# Reading a nanobody interface on a Pseudomonas DUF6630 protein

A cysteine set among acidic residues was the most distinctive feature of this site on a DUF6630 domain-containing protein from Pseudomonas. Nearby, a second helix offered a mixture of aliphatic and polar side chains. All structures here were computed, and every verdict on binding came from a prediction about the interface rather than a measurement.

Target sequence: MNPIDPLSFQRIITAHGNVEGAAYFDAEESLVHDVFADRIVFQTNYLDYRSYEVDLAEGSVRVRKTRLDNYSRGHKAQVIDDDMDDEDWAELGSLWQRLSHDLDTQEQGPQPDLAETLADLFDCLFDEARAQALIQNIPVPTGQWDWAWTQVESALTEANQLAGFEWKEWSSYGVDAVNALAPLRQLGIEIPAPERKAIDAINRANDWERALLQYFNAQLEAHDLKLLAIGTHFDEYQAFACLPMNGLGLINALEIMGRLGIVYKY

Starting nanobody: EVQLVESGGGVVQPGGSLRLSCAASGFKLSSFLTYWYRQAAGIERELIATIHVLGILYYVDSVKGRFTISRDNSENTMYLQMNSLRAEDTGLYYCARFKHVWSPDSYWGQGTLVTVSS

Folding the sequences together gives this model.
């Protein structure tokens, strides 16, 4: 059931791990996983922020699965421990096989140059003058798992292209926050407050986050705009970026975001 | 400064082959989605092939199976291998990269002419 061999696991973390977490870019999934000196944390693209933390205990490989419980008591999302099922073991097996193969074949293969990749993202997202100003001020990567996201969040916020709000306030404060974003203001777009019936339907949806995004995006599509939930994971408080739907440009930005460990939903 | 320079166009008979090149400078082809357009006389440019950052390829139906896009990251050069050429493939071929997500414009090369005639 557990696909991970203890000796192979020990070899990988010994050769490639560090205290702050070495980033491994999974090109197949467009995800960043963290290789620590004593454990590996695998990320996923699932809405419940499913992740697998893998370590060694007494010569055995342990797996701790966590997810975001968006439907737990009341309106508060919580990170919870969960049981591994057959699909989880198969997914972990695929993630492990790619990571271990790539790291073994690259002989301590270098991690992506995060500063260079972030510079490419800034060139993608902003005009030349703004991009160059941001690129000149990229700090030395710290090795922290959210280093790239912190820079992207700051840049989008400064451009008034990012809003943050708690999911339970999406239909009131969230609508106001989205309507205040520069892309909407510049085009004179005003998204109406939803009716109570629509609020209740969206809040009860199995995939409520996609449902609320569809409420906004149904109205933004005519203006060639897209609202995305973005960050390093999805939780009760979430960041939302408003970006243009100019075909290939958005796809490129999302591909680079994935290389930086930035996940998105729309 | 972003620049794209196409080459390799020429005159060929139907059924023939050509290989187009796009030399890029001022950015890395491995970091940006790039694409080939073609333009027949009096018609708007048509997107025909795309190569993504992760190597995923797209082709318009009219060239699928006949054209192959590729790149050489060490030479920062993109290619379009065109086989089984037809008269309707005649036109100017451009390589391009979008400027940024908010711009409706791309960086364009000068174009290279492909003429398919008997």
């Amino acid at each position: 059931m557990n696909p991970i061999d203890p000796l192979s696991f020990q070899r990988i973390i010994t050769a490639h791990g560090n205290v702050e977490g070495a980033a491994y870019f999974d090109a197949e999934e467009s995800l960043v996983h963290d290789v620590f000196a004593d454990r590996i944390v695998f990320q996923t693209n699932y809405l419940d922020y499913r992740s697998y933390e893998v370590d060694l205990a007494e010569g055995s490989v342990r797996v701790r699965k966590t997810r975001l419980d968006n439907y737990s008591r009341g309106h508060k999302a919580q990170v919870i421990d969960d049981d591994m099922d057959d699909e989880d073991w198969a997914e972990l097996g695929s993630l492990w096989q790619r990571l271990s193969h790539d790291l073994d074949t690259q002989e301590q293969g270098p991690q992506p140059d995060l500063a260079e990749t972030l510079a490419d993202l800034f060139d993608c997202l902003f005009d030349e003058a703004r991009a160059q100003a941001l690129i000149q001020n990229i700090p030395v990567p710290t090795g922290q798992w959210d280093w790239a996201w912190t820079q992207v969040e700051s840049a989008l916020t400064e451009a008034n292209q990012l809003a943050g709000f708690e999911w339970k306030e999406w239909s009131s404060y969230g609508v106001d926050a989205v309507n205040a974003l520069a892309p909407l203001r510049q085009l004179g777009i005003e998204i109406p407050a939803p009716e109570r019936k629509a609020i209740d339907a969206i809040n009860r949806a199995n995939d409520w986050e996609r449902a609320l995004l569809q409420y906004f995006n149904a109205q933004l599509e005519a203006h060639d705009l897209k609202l995305l939930a973005i960050g390093t994971h999805f939780d009760e408080y979430q960041a939302f970026a408003c970006l243009p739907m100019n075909g290939l440009g958005l796809i490129n930005a999302l591909e680079i975001m994935g290389r930086l460990g930035i996940v998105y939903k729309y | 400064e972003v620049q794209l320079v196409e080459s390799g166009g020429g005159v060929v008979q139907p059924g023939g082959s050509l290989r187009l090149s796009c030399a890029a400078s001022g950015f890395k082809l491995s970091s940006f989605l790039t694409y080939w357009y073609r333009q027949a006389a009096g018609i708007e440019r048509e997107l025909i092939a795309t190569i993504h950052v992760l190597g995923i390829l797209y082709y318009v139906d009219s060239v699928k199976g006949r054209f192959t896009i590729s790149r050489d990251n060490s030479e920062n050069t993109m290619y379009l291998q065109m086989n089984s050429l037809r008269a309707e493939d005649t036109g100017l071929y451009y390589c391009a990269r979008f400027k940024h997500v908010w711009s409706p414009d791309s960086y364009w090369g000068q174009g290279t002419l492909v003429t398919v005639s008997s």

Numbering runs sequentially along each chain and follows no antibody scheme. Each mutant was compared with the parent sequence, meaning the best design at that point.

## 1. R97H + H100W

In the binder's CDR3, Arg97 had no lasting target contact, while His100 lay against target Phe126 and Asp127 and made a backbone hydrogen bond to Asn246. The pair was predicted to be harmful and was dropped. The mutant could not be placed reliably on the target. Tryptophan may have been too bulky, but its effect could not be separated from the loss of Arg97.

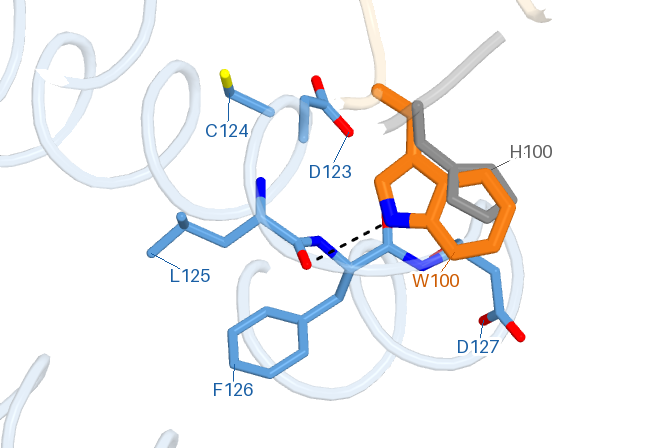
H100W is shown with the old side chain in gray, the new one in orange and target Asp123 through Asp127 in blue. Throughout, dashed lines are the polar contacts of just the one model drawn; some don't hold up in repeat predictions, and the text doesn't count them.

## 2. H100N + W102L

Binder His100 was replaced along with Trp102, whose indole touched target Gln161, Pro183, Leu225 and Cys242 through Pro244. These substitutions were predicted to destabilize the complex. No dependable binding geometry emerged, although trading two rings for smaller side chains plausibly cost CDR3 some packing surface.

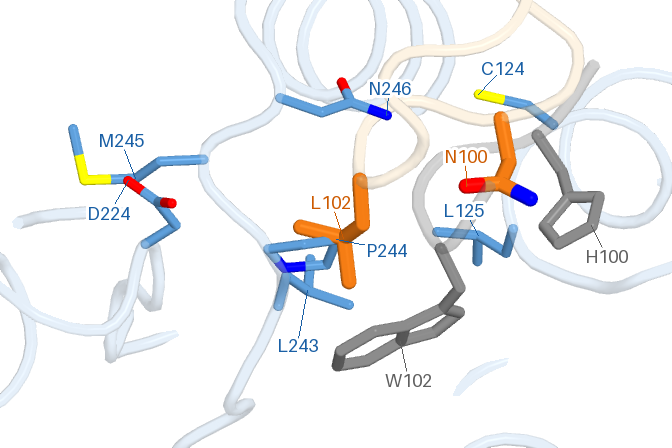
H100N + W102L is laid onto the parent's pose near target Cys124, Leu125, Pro244 and Asn246.

## 3. F32K + L33N

In CDR1, Phe32 rested on target Asp123 and Cys124, and Leu33 on target Leu248 and Asn252. The prediction marked this mutant as harmful and left its orientation uncertain. Lysine might seem a good match for an acidic helix, but making both hydrophobic positions polar probably sacrificed more than any charge attraction returned.

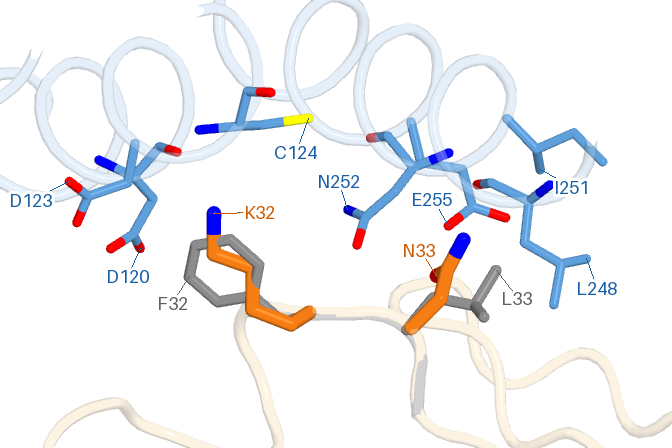
F32K + L33N is overlaid on the parent's pose beside target Asp123, Cys124, Leu248 and Asn252.

## 4. S31E

Binder Ser31 sat against target Asp120 and hydrogen-bonded to it. Glutamate was predicted to destabilize the complex, so the starting design remained the parent sequence. There was no trustworthy model of the new contacts, but a longer, negative side chain would likely be both crowded and repelled beside that aspartate.

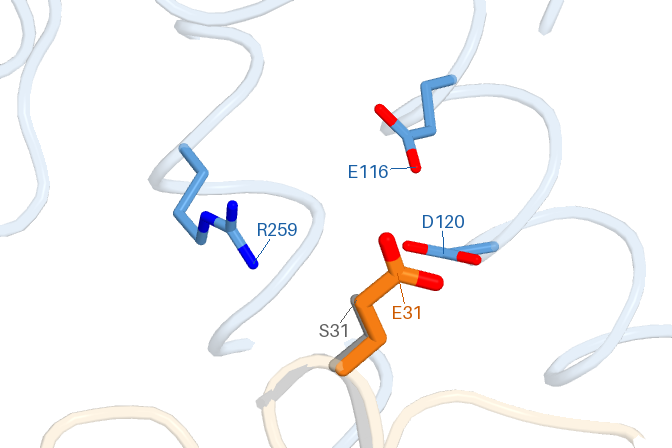
S31E is placed on the parent's pose among target Glu116, Asp120 and Arg259.

## 5. K28R + L33I

Lys28 of CDR1 formed salt bridges with target Glu116 and Asp120. Binder Leu33 touched target Leu248 and Asn252, with a backbone hydrogen bond to the latter. Together the substitutions were predicted to be helpful, and both were carried forward.

Arg28 kept the two salt bridges, while Ile33 retained leucine's contacts and also reached target Ile251. The beta-branched side chain may have fitted this helix better, and arginine's broad guanidinium group may have suited the paired carboxylates. Neither substitution was tested alone.

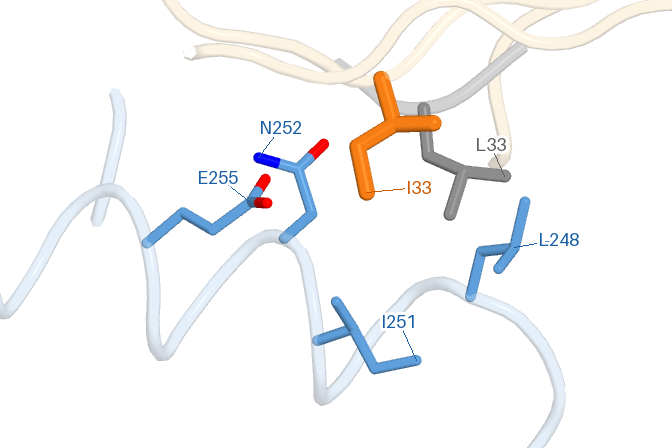
L33I is shown against target Leu248, Ile251, Asn252 and Glu255.

## 6. R28Y + F32N

In the new parent sequence, Arg28 bridged target Glu116 and Asp120, and binder Phe32 leaned on that same aspartate. Replacing both was predicted to be very harmful. The model settled on no convincing arrangement. Removing a positive charge and the ring at position 32 may have loosened CDR1 from the acidic helix at two points.

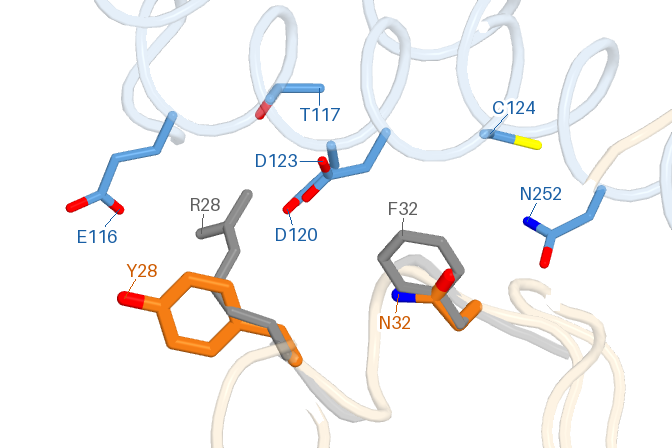
R28Y + F32N is laid onto the parent's pose near target Glu116, Asp120 and Cys124.

## 7. S31A + H100M

Binder Ser31 hydrogen-bonded to target Asp120 and, through its backbone, to Asn252, while binder His100 contacted target Phe126 and Asp127. This combination was predicted to destabilize the complex strongly, and its contacts could not be read with confidence. Alanine lacks serine's hydroxyl and methionine lacks histidine's flat polar ring, so either loss could have mattered.

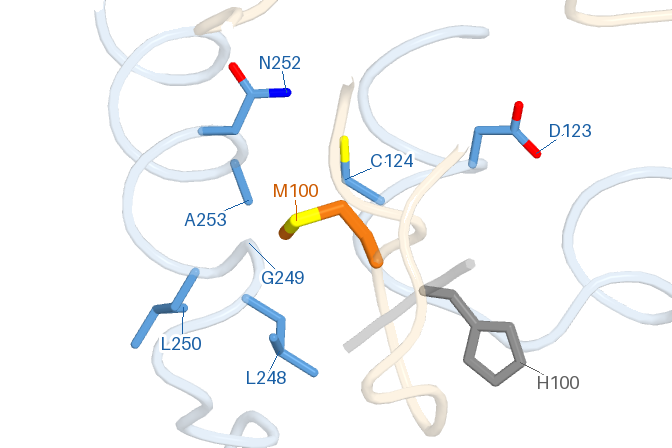
H100M is shown with target Asp123, Cys124, Gly249 and Asn252.

## 8. F32L

Binder Phe32, which lay against target Asp120, was now changed alone. Although leucine preserved hydrophobicity, it was predicted to be very harmful. No reliable pose was obtained, but the result suggested that the position needed the size or flat face of phenylalanine. That reading also fitted the earlier mutants carrying lysine or asparagine there.

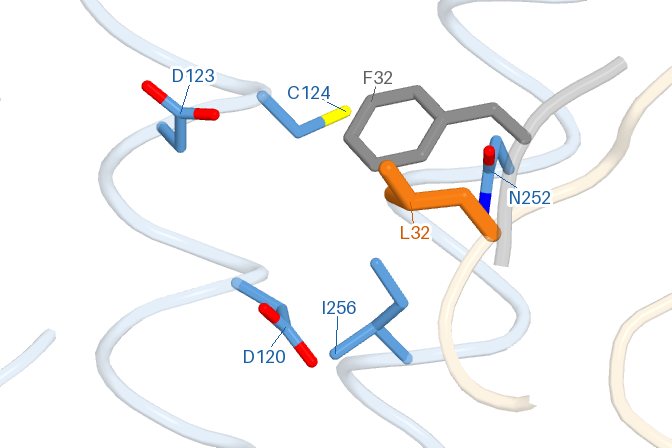
F32L is shown beside target Asp120, Asp123, Cys124, Asn252 and Ile256.

## 9. S31W

Tryptophan replaced binder Ser31, the small hydrogen-bonding partner of target Asp120. A large destabilization was predicted, with no well-defined placement of the nanobody. The indole probably did not fit the available space. Taken with the glutamate and alanine mutants, this pointed to a preference for a side chain both small and hydroxyl-bearing.

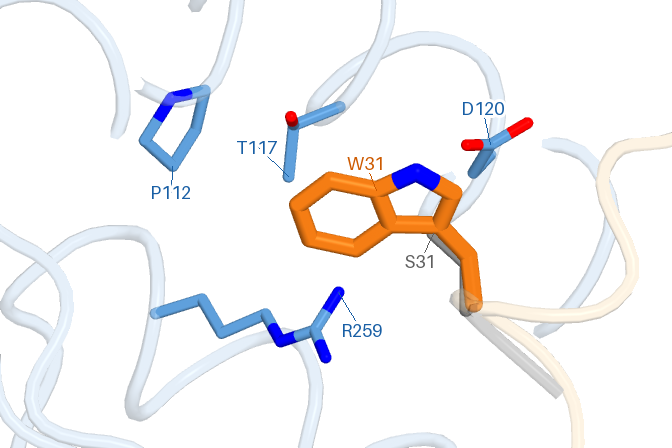
S31W is shown among target Pro112, Thr117, Asp120 and Arg259.

## 10. V53Y

Val53 in CDR2 nestled against target Glu255 and Arg259. Tyrosine was predicted to be harmful and was not kept.

It still touched both residues and hydrogen-bonded to the backbone of target Glu255, but the nanobody shifted. Binder Arg97 gained a salt bridge with target Asp123, while binder His52 lost its hydrogen bond to target Glu255. Accommodating the larger ring apparently cost more than the new interactions supplied.

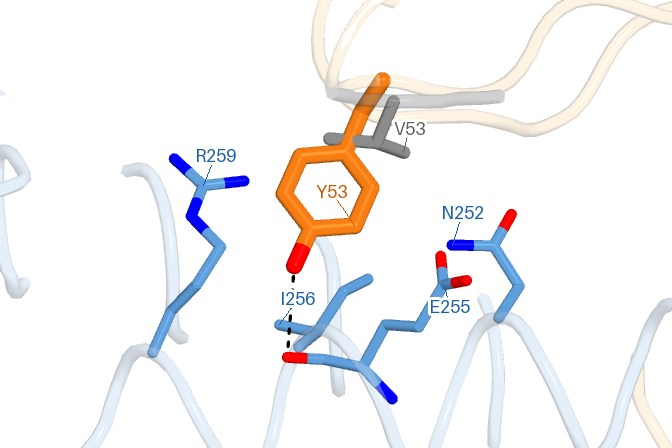
V53Y is shown near target Glu255, Ile256 and Arg259, with the old binder laid onto the new pose.

## 11. L29I + L54N

Leu29 in CDR1 made no consistent target contact, and Leu54 in CDR2 only grazed target Ala27 and Arg259. The pair was predicted to stabilize the complex and joined the parent sequence.

Ile29 likewise had no steady partner, and Asn54 merely brushed target Gln106 and Glu255. Elsewhere, binder Tyr107 gained a hydrogen bond to target Glu128. These contacts did not clearly explain the gain, which may have come from altered loop shape or a more polar interface rim.

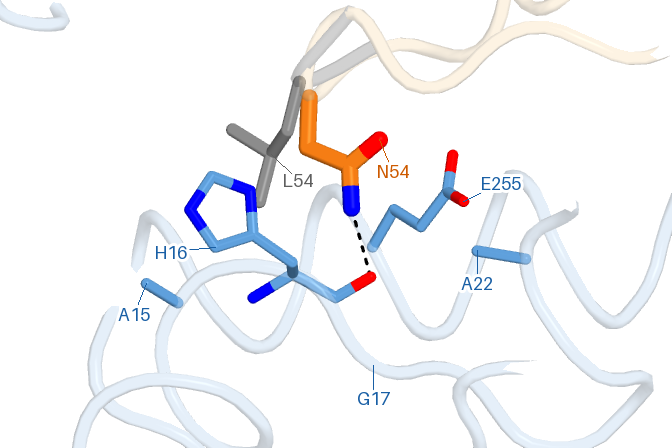
L54N is shown with target His16, Ala22 and Glu255, with the old binder superposed on the new pose.

## 12. R28E

This substitution reversed the charge of binder Arg28, the salt-bridge partner of target Glu116 and Asp120. It was predicted to be harmful. Glu28 still touched the aspartate but brought its negative charge close to target Glu116. Repulsion in place of attraction was the likely cause, and a new contact between binder Asn73 and target Gly109 did not make up the difference.

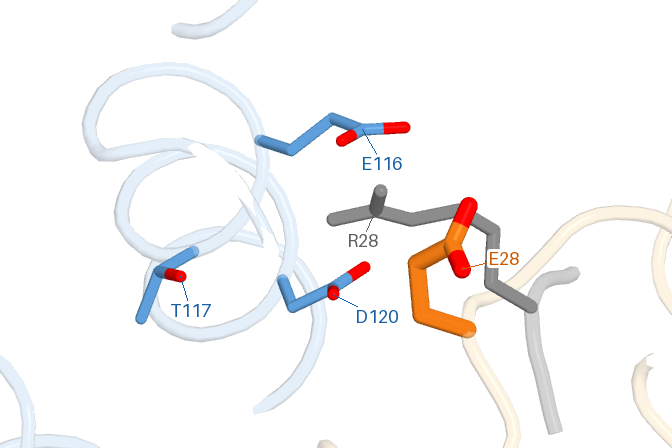
R28E is shown facing target Glu116, Thr117 and Asp120.

## 13. Y58N + H100A

Tyr58 in CDR2 had no stable target partner at this stage. Binder His100 lay on target Phe126 and Asp127, with its backbone bonded to Asn246. The mutant was predicted to destabilize the complex.

Asn58 made no steady contact, Ala100 only skimmed the surface, and the binder moved. Its Trp102 and Tyr107 lost hydrogen bonds to target Leu125 and Glu128, respectively, although new contacts formed with target Asp123 and Leu243. The histidine ring may have helped position CDR3, but a contribution from Y58N could not be excluded.

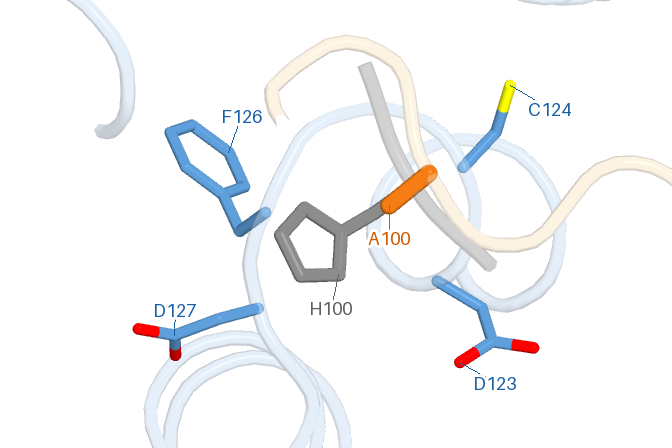
H100A is shown beside target Asp123, Cys124, Phe126 and Asp127.

## 14. G55T + W102L

Binder Gly55 had no regular contact with the target. Trp102 hydrogen-bonded to the backbone of target Leu125 and fitted among Gln161, Pro183, Leu225 and Pro244. Changing both was predicted to be harmful.

Thr55 found no steady partner, while Leu102 touched target Phe126, Asp127 and Pro244. Binder Ser30 also lost its backbone hydrogen bond to target Arg259. Leucine has neither the reach nor the NH donor of an indole, which was a plausible cause, though replacing glycine could also have strained CDR2.

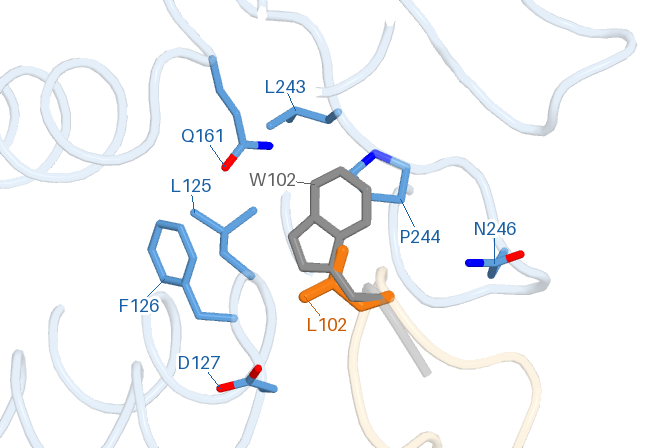
W102L is shown among target Leu125, Phe126, Asp127, Gln161 and Pro244.

## 15. W102D

Here binder Trp102 alone was replaced, at its seat between target Leu125, Gln161, Pro183, Leu225 and Pro244. Aspartate was predicted to destabilize the complex. It kept only the Pro244 contact, and binder Ser103 lost its backbone bond to target Asn246, though binder Arg97 gained a salt bridge with target Asp123. A short, charged side chain probably could not fill this largely nonpolar recess.

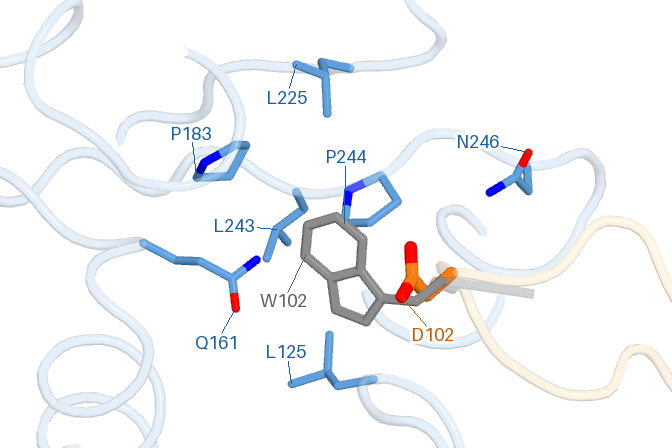
W102D is shown with target Leu125, Gln161, Pro183, Leu225 and Pro244.

## 16. F98P

Phe98, near the base of CDR3, contacted target Cys124, Gly249 and Asn252. Proline was predicted to be very helpful and was carried forward.

Pro98 sat against target Leu248 and Gly249, and packing grew elsewhere: binder Ile33 reached target Glu255, binder Val101 met target Leu250, and binder Trp102 met target Phe126. The smaller ring may have let neighboring residues settle closer, while proline's restricted backbone may have held CDR3 in a suitable shape.

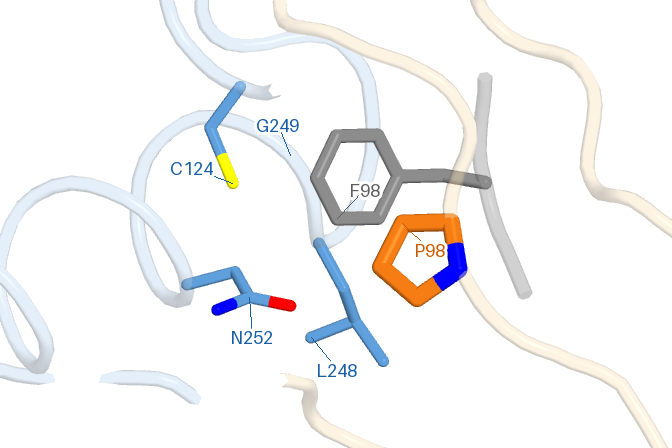
F98P is shown against target Cys124, Leu248, Gly249 and Asn252.

## 17. S30D + F32L

Binder Ser30 made a backbone hydrogen bond to target Arg259, and binder Phe32 now touched target Asp120, Cys124 and Asn252. The pair was predicted to destabilize the complex severely and was discarded. No credible pose was available to inspect. F32L had been very harmful alone in an earlier parent sequence and could have accounted for the result, leaving the effect of Asp30 unknown.

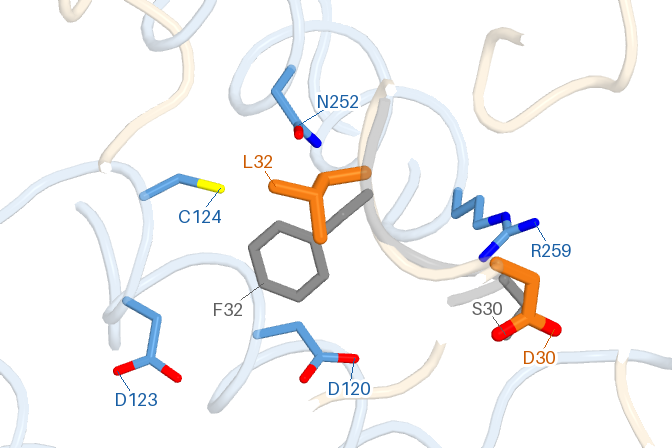
S30D + F32L is laid onto the parent's pose near target Asp120, Cys124, Asn252 and Arg259.

## The resulting design

Mutant 16 was the best overall, carrying K28R + L29I + L33I + L54N + F98P. It was predicted to form a much more stable complex than the starting nanobody, and its interface was modelled with confidence.

Final sequence: EVQLVESGGGVVQPGGSLRLSCAASGFRISSFITYWYRQAAGIERELIATIHVNGILYYVDSVKGRFTISRDNSENTMYLQMNSLRAEDTGLYYCARPKHVWSPDSYWGQGTLVTVSS

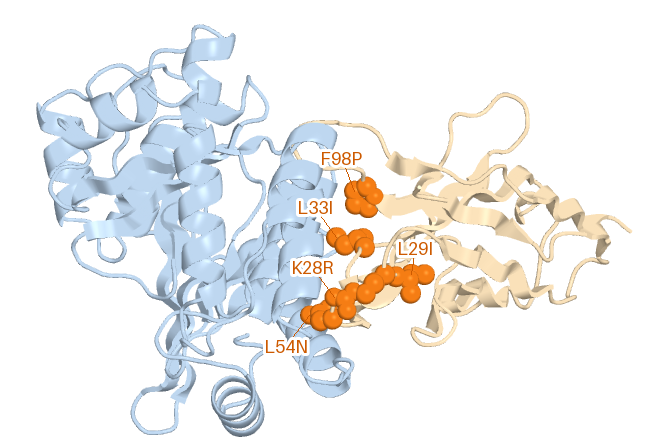
The whole final complex is shown with the target in pale blue, the binder in pale orange and side chains that differ from the start as orange spheres.

## What this target wants from a binder

Along the target's acidic helix, the predictions favored a positive side chain at binder position 28 facing Glu116 and Asp120, a small hydroxyl at 31 and phenylalanine at 32. Against the helix bearing target Leu248, Asn252 and Glu255, they favored compact nonpolar residues: binder Ile33, Val53 and especially Pro98. Binder His52 added a hydrogen bond to target Glu255.

In CDR3, the preferred design kept His100 against target Phe126 and Asp127, although that histidine was never changed alone. Binder Val101, which was not varied, paired backbone to backbone with target Cys124. Position 102 favored tryptophan, able both to reach target Pro183 and Pro244 and to hydrogen-bond to the Leu125 backbone.

The predictions argued against acidic residues at binder positions 28, 31 and 102, bulky rings at 31 and 53, and leucine as a stand-in for phenylalanine at 32 or, less certainly, for tryptophan at 102.